# Tuning a nanobody against Bacillus exosporium protein D

A lone leucine sits among the threonines, serines and glutamines of this site on Bacillus exosporium protein D, a greasy spot on a mostly polar surface of strands and loops. The binder is a 114-residue nanobody, numbered sequentially rather than by an antibody scheme.

Target sequence, possibly a single domain: MSVFLETTAPQTVFEDFTNNHNKTLIQLFVVGMSAPVQVTILTRRSSVPITTTLQPVQTKIFQVEDFQSLTLTKQEGSTSVVSLFVQKTFCIYCNDNNDSCDEYYHECN

Starting nanobody: DVQLQESGGGLVQAGGSLRLSCAASGSVSSFVFMGWWRQAPGKEREFVARIGNTGRTYLADSVKGRFTISIDSAENTLALQMNRLKPEDTAVYYCFAYRLSDYWGQGTQVTVSS

Every structure and outcome here is computed, with each effect coming from a comparison of predicted interfaces rather than a measurement. Each design is made from the best design so far, and all swaps are in the binder.

## Serine 30 to asparagine

With serine 30 to asparagine, predicted affinity stays where it was. Either side chain at this CDR1 position only grazes target Pro10, so trading one small polar group for another has little to act on. Binder Arg99 also stops resting against target Thr8. The swap is not kept.

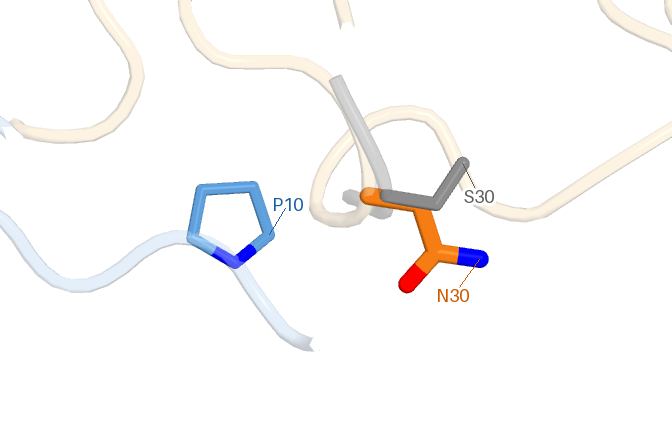
Serine 30 to asparagine near target Pro10, with the old side chain gray, the new one orange and target residues blue. Here and below, any dashes link polar atoms that lie close in one sampled model; the description keeps to bonds found in a majority of the models.

## Tyrosine 58 to leucine

With tyrosine 58 to leucine in place, the binder is predicted to outperform the best design so far. In CDR2, Tyr58 lies against target Arg44 and hydrogen-bonds to its backbone. Leucine gives up the bond but keeps the contact, which suggests that a compact nonpolar group against arginine's carbon chain is enough. Leu58 is carried forward.

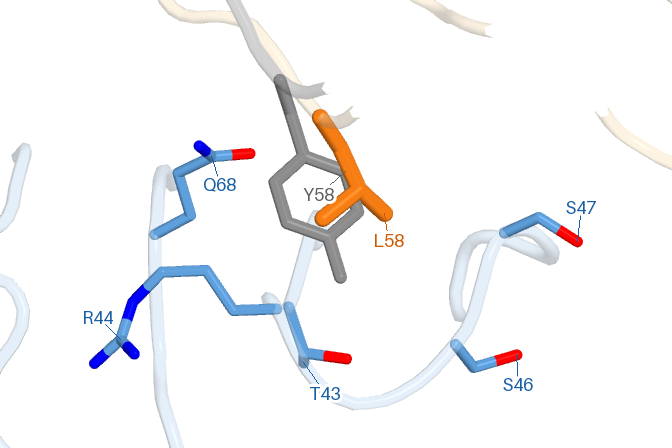
Tyrosine 58 to leucine beside target Arg44, Ser46 and Ser47.

## Leucine 100 to tyrosine

The leucine 100 to tyrosine variant's modelled grip is no tighter or looser than before. In CDR3, Leu100 leans on target Gln38. Tyr100 bonds to Gln38 through its own backbone, reaches target Thr73 and hydrogen-bonds to the backbone of target Lys74, while binder Arg99 loses touch with target Pro10. The new contacts bring no net gain, so leucine stays.

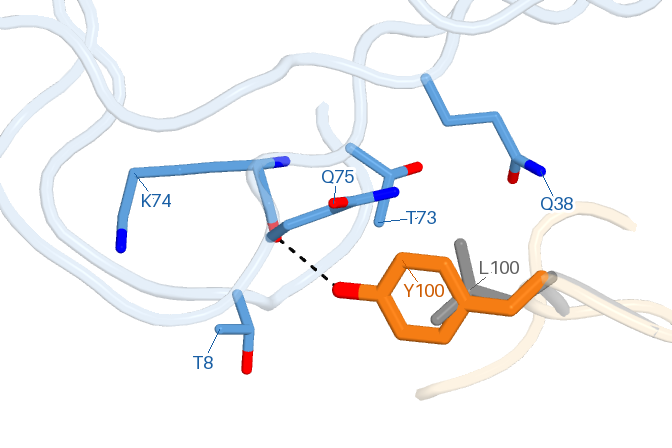
Leucine 100 to tyrosine among target Gln38, Thr73 and Lys74.

## Phenylalanine 31 to leucine

Changing phenylalanine 31 to leucine impairs predicted binding, and the variant has no reliable placement on the target. Phe31 only brushes target Pro10, so its contacts don't explain the loss. The ring may help shape CDR1, and it is retained.

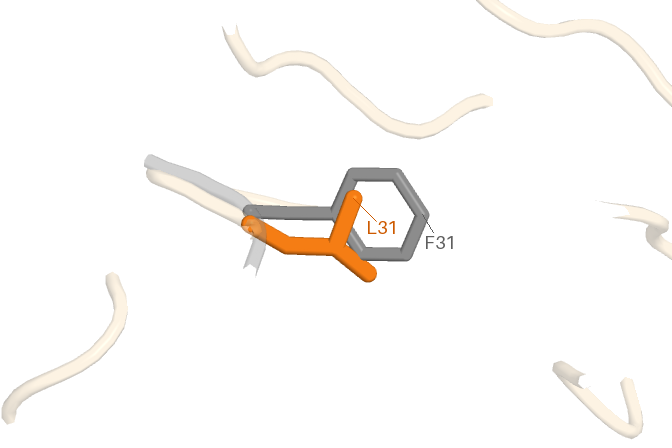
Phenylalanine 31 to leucine, with no target residue near enough to draw.

## Arginine 50 to glutamate

With arginine 50 to glutamate, predicted affinity falls sharply. Arg50 in CDR2 lies against target Leu42, the lone leucine, and hydrogen-bonds to target Gln68 and the backbone of target Thr43 and Ser46. Glutamate is shorter and cannot donate hydrogen bonds to backbone carbonyls, which may be why no convincing complex emerges. Arginine stays.

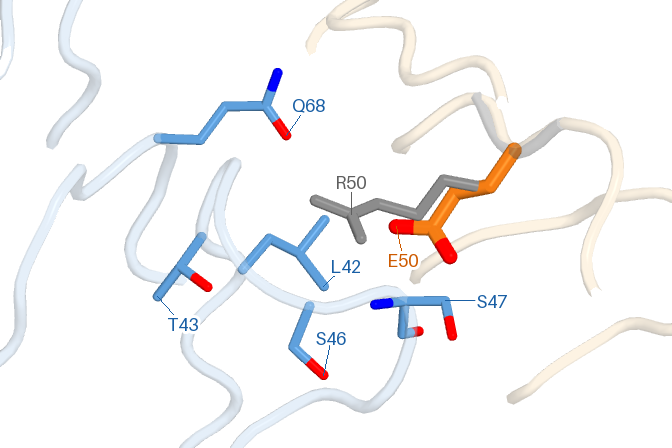
Arginine 50 to glutamate, overlaid on the earlier pose by target Leu42, Thr43, Ser46 and Gln68.

## Serine 30 to asparagine, alongside Leu58

With serine 30 to asparagine in place, now alongside Leu58, the binder matches the best design so far in the prediction. Asn30 again just skims target Pro10, as serine does, and is not adopted.

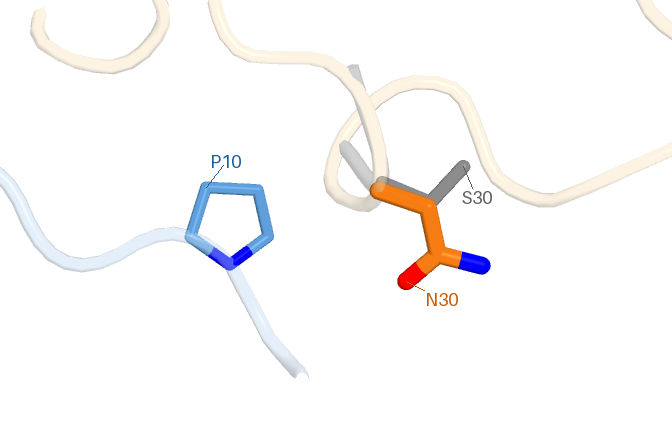
Serine 30 to asparagine beside target Pro10.

## Tyrosine 98 to arginine

The tyrosine 98 to arginine variant's predicted grip is far looser than before. Tyr98 in CDR3 hydrogen-bonds to target Gln38 and sets its ring against target Thr51. With arginine, the binder finds no dependable position. A flexible, charged chain is probably a poor substitute for a flat ring here, and the swap is dropped.

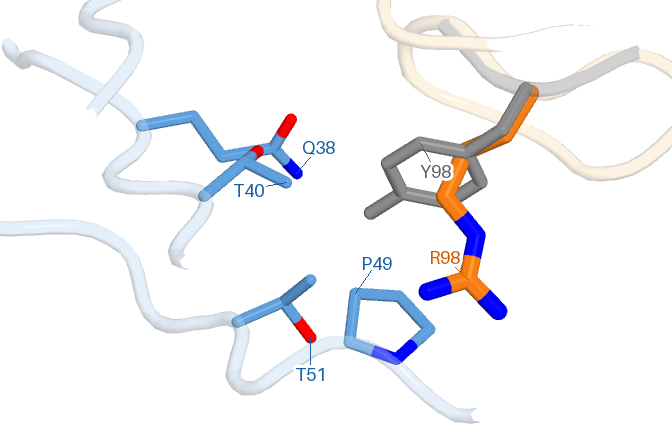
Tyrosine 98 to arginine, overlaid on the earlier pose near target Gln38, Thr40, Pro49 and Thr51.

## Serine 30 to tyrosine

Changing serine 30 to tyrosine has no net effect on computed binding. Even this large ring makes only glancing contact with target Pro10, so the position seems to lie at the fringe of the interface. Serine remains.

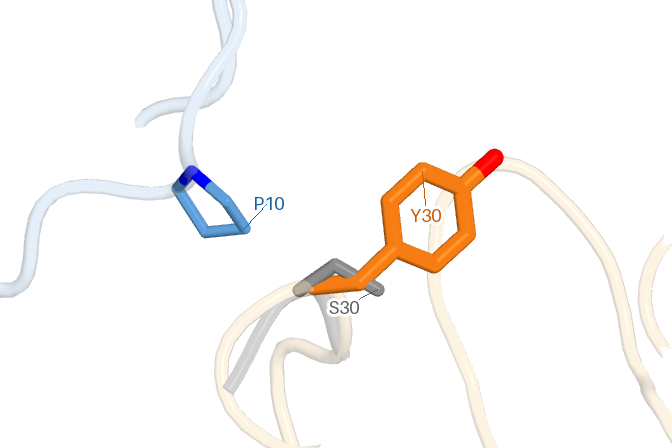
Serine 30 to tyrosine next to target Pro10.

## Arginine 50 to tyrosine, threonine 57 to serine

With arginine 50 to tyrosine and threonine 57 to serine, predicted affinity drops steeply, and the binder's placement becomes uncertain. A rigid ring is unlikely to reproduce arginine's bonds to target Thr43, Ser46 and Gln68. Thr57 in CDR2 bonds to Gln68 through its backbone, which serine could also do. That makes position 50 the likelier cause, though this pair cannot separate them. Neither swap is kept.

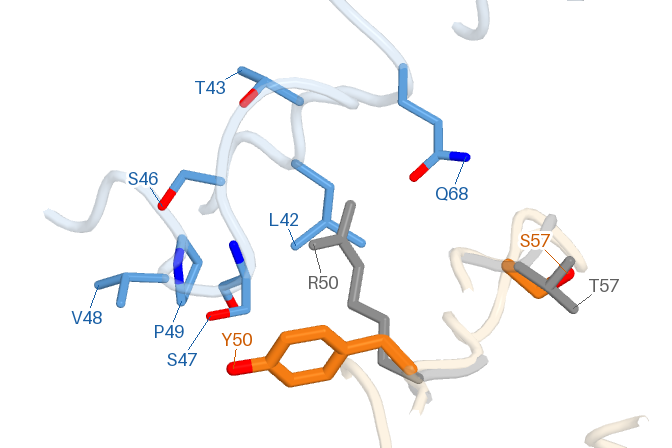
Arginine 50 to tyrosine and threonine 57 to serine, overlaid on the earlier pose near target Leu42, Thr43, Ser46 and Gln68.

## Arginine 50 to asparagine

With arginine 50 to asparagine in place, the binder is predicted to underperform the best design so far by a wide margin, with no trustworthy docked structure. Asparagine can donate hydrogen bonds, but is probably too short to pass target Leu42 and reach arginine's partners. Polarity alone seems insufficient, and Arg50 stays.

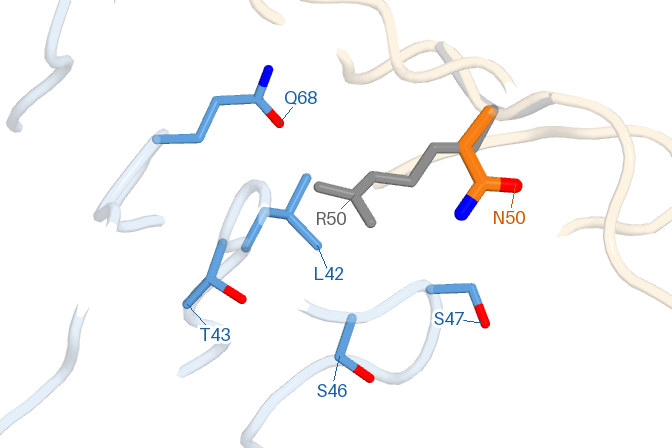
Arginine 50 to asparagine, overlaid on the earlier pose by target Leu42, Thr43, Ser46 and Gln68.

## Tyrosine 98 to phenylalanine, leucine 100 to glycine

With tyrosine 98 to phenylalanine and leucine 100 to glycine, the modelled grip is tighter than before. Without its hydroxyl, the ring at 98 gives up the bond to target Gln38 but now lies against target Thr40 and Pro49 as well as Thr51. Threonine methyl groups and a proline ring make a plausible seat for a nonpolar aromatic.

Gly100 trades leucine's side-chain contact with Gln38 for a backbone hydrogen bond to it, and binder Arg99 comes away from target Pro10. This design alone cannot assign credit, and both swaps are carried forward.

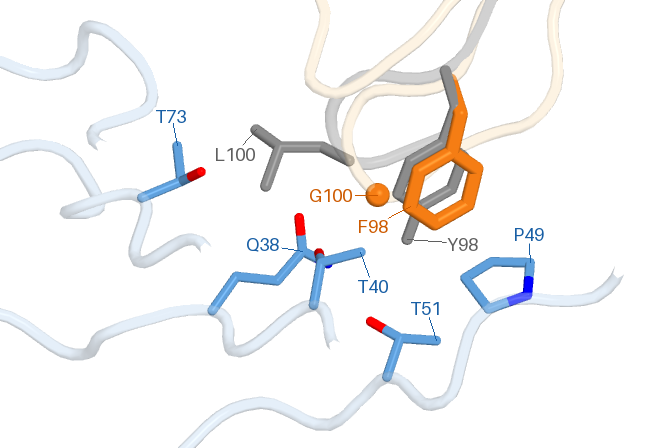
Tyrosine 98 to phenylalanine and leucine 100 to glycine, with target Gln38, Thr40, Pro49 and Thr51.

## Phenylalanine 31 to leucine, arginine 99 to leucine

Changing phenylalanine 31 to leucine and arginine 99 to leucine severely impairs predicted binding. Position 31 still only grazes target Pro10. In CDR3, Arg99 hydrogen-bonds to the backbone of target Thr8, whereas Leu99 makes no lasting contact. Leu31 was already unfavorable alone, so the missing bond cannot take all the blame. Both are discarded.

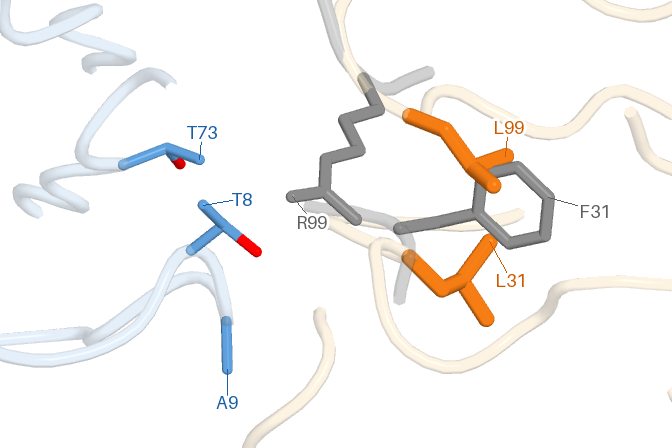
Phenylalanine 31 to leucine and arginine 99 to leucine, with target Thr8, Ala9 and Thr73.

## Arginine 50 to leucine

With arginine 50 to leucine, predicted affinity falls. The binder docks differently, with Leu50 against target Val81 instead of Leu42, and arginine's hydrogen bonds are gone. Taken with the other replacements, this suggests that the original pose needs both arginine's reach and its hydrogen-bonding tip. The swap is set aside.

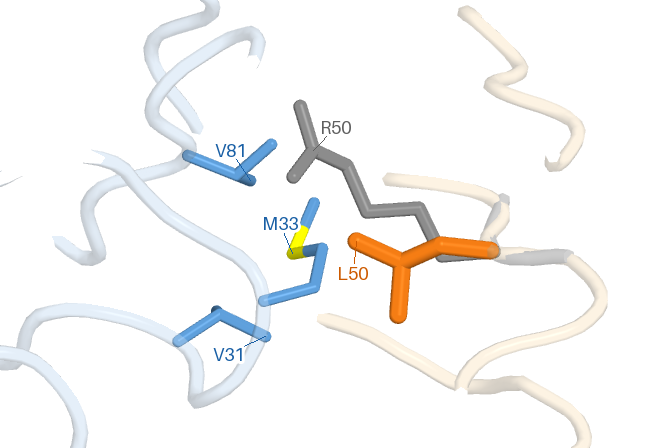
Arginine 50 to leucine, with the old binder overlaid on the new pose near target Val31, Met33 and Val81.

## Serine 29 to proline

With serine 29 to proline in place, the binder is expected to match the best design so far. Ser29 in CDR1 has only a faint contact with target Pro10, and proline has no consistent one. Binder Ser30 and Arg99 settle against Pro10 instead, without net benefit, so serine stays.

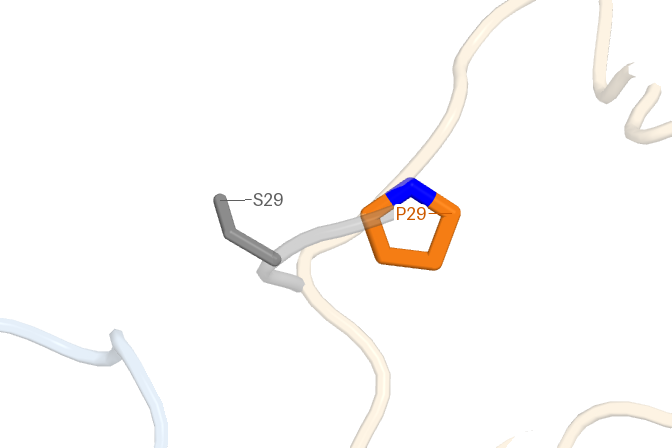
Serine 29 to proline, with the old binder overlaid on the new pose and no target residue close enough to draw.

## Glycine 100 to tyrosine

The glycine 100 to tyrosine variant's computed grip is no tighter or looser than before. Tyrosine keeps the backbone bond to target Gln38 and again reaches target Thr73 and the Lys74 backbone, while binder Phe98 gains contact with Gln38. Since tyrosine ties with both leucine and glycine here, the earlier paired gain probably owes more to Phe98. Gly100 remains.

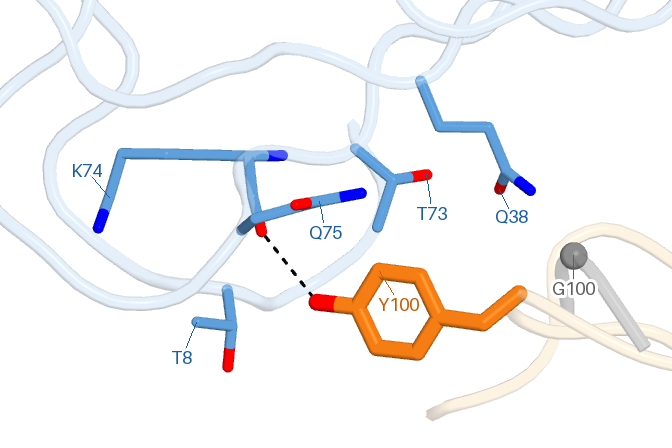
Glycine 100 to tyrosine among target Gln38, Thr73 and Lys74.

## Glycine 52 to asparagine

Changing glycine 52 to asparagine enhances predicted binding. Gly52 in CDR2 makes no regular contact with the target. Asparagine's amide hydrogen-bonds to target Ser69, and neighboring binder Asn53 gains a bond to the backbone of target Pro10. A short polar side chain seems to fill unused space and may also steady the loop. Asn52 is carried forward.

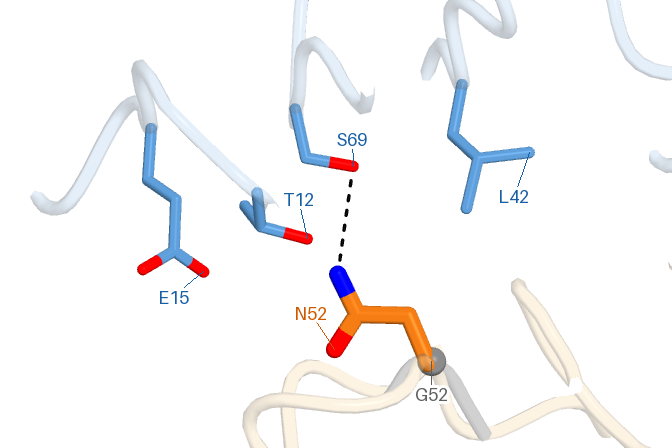
Glycine 52 to asparagine near target Thr12, Glu15, Leu42 and Ser69.

## Phenylalanine 98 to leucine

With phenylalanine 98 to leucine, predicted affinity falls a long way. Where the ring covers target Thr40, Pro49 and Thr51, leucine only brushes Thr40 and Pro49. Binder Arg99 also loses its bond to the backbone of target Thr8. This patch appears to need a broad, flat face as well as nonpolar character, so Phe98 stays.

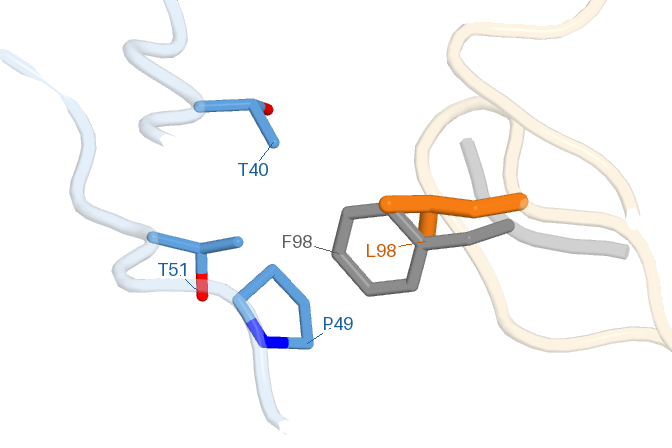
Phenylalanine 98 to leucine over target Thr40, Pro49 and Thr51.

## Phenylalanine 33 to tryptophan, phenylalanine 98 to tyrosine

With phenylalanine 33 to tryptophan and phenylalanine 98 to tyrosine in place, the binder is predicted to fall far behind the best design so far. Phe33 in CDR1 touches target Leu42 and Pro49. The bulkier tryptophan keeps only Pro49, and binder Asn52 now meets Leu42. Tyr98 regains its bond to target Gln38 and keeps Thr51, but leaves Thr40 and Pro49. Either shift could contribute, and neither swap is kept.

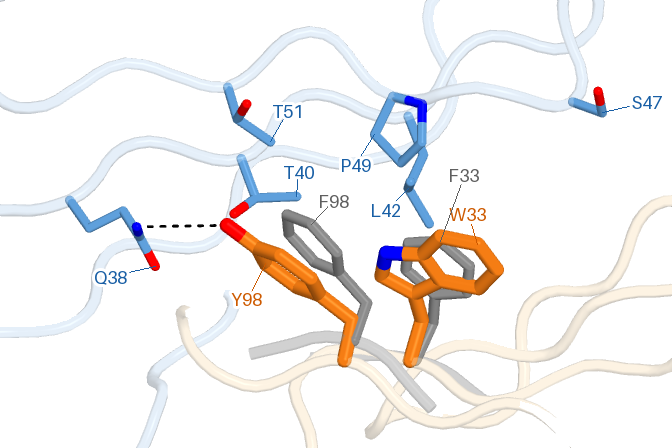
Phenylalanine 33 to tryptophan and phenylalanine 98 to tyrosine, with target Gln38, Thr40, Leu42, Pro49 and Thr51.

## Arginine 56 to histidine, arginine 99 to tyrosine

With arginine 56 to histidine and arginine 99 to tyrosine, the modelled grip is looser than before. In CDR2, His56 keeps arginine's contacts with target Phe17, Gln68 and the Asp16 backbone, but bonds to target Glu15 instead of Asn19. Tyr99 keeps the bond to the target Thr8 backbone and adds contact with Pro10 and Thr73, while binder Phe98 slips off target Pro49. The contacts don't single out a cause, and both arginines stay.

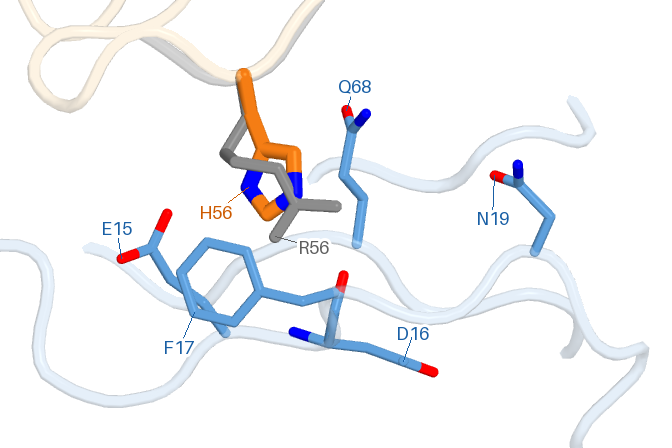
Arginine 56 to histidine beside target Glu15, Asp16, Phe17, Asn19 and Gln68.

## The final design

The best design overall carries glycine 52 to asparagine, tyrosine 58 to leucine, tyrosine 98 to phenylalanine and leucine 100 to glycine. It is predicted to bind far better than the starting nanobody, with a confidently modelled interface.

Final sequence: DVQLQESGGGLVQAGGSLRLSCAASGSVSSFVFMGWWRQAPGKEREFVARINNTGRTLLADSVKGRFTISIDSAENTLALQMNRLKPEDTAVYYCFAFRGSDYWGQGTQVTVSS

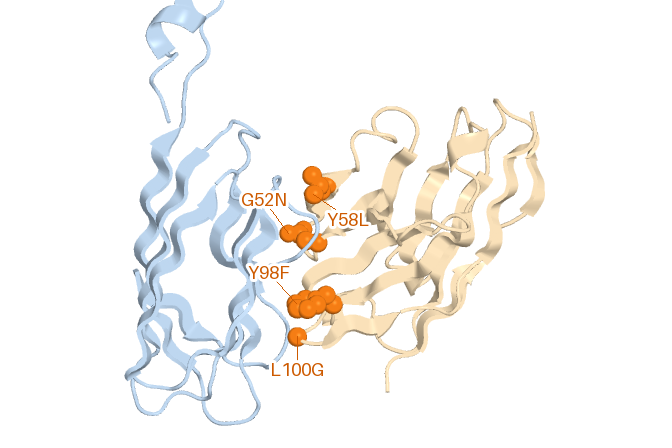
The final complex, with the target pale blue, the binder pale orange and the changed side chains as orange spheres.

## What this target wants

The predictions favor an interface built around binder Arg50 and Phe98. Position 50 needs a long hydrogen-bond donor that crosses target Leu42 to reach Gln68 and the Thr43 and Ser46 backbone. Position 98 does best with a plain aromatic ring over target Thr40, Pro49 and Thr51.

Around these, the predictions favor a short amide at binder position 52 for target Ser69, leucine at 58 against target Arg44, and keeping Phe31. Binder Phe33, Arg56 and Arg99 are sensible to retain, though each was changed only in a pair. Positions 29, 30 and 100 tolerate the swaps tried, with little to gain.

Avoid replacing Arg50, putting leucine or arginine at 98, or judging a swap by its hydrogen bonds alone. At 58 and 98, the designs with better predicted binding give one up and rely on nonpolar contact.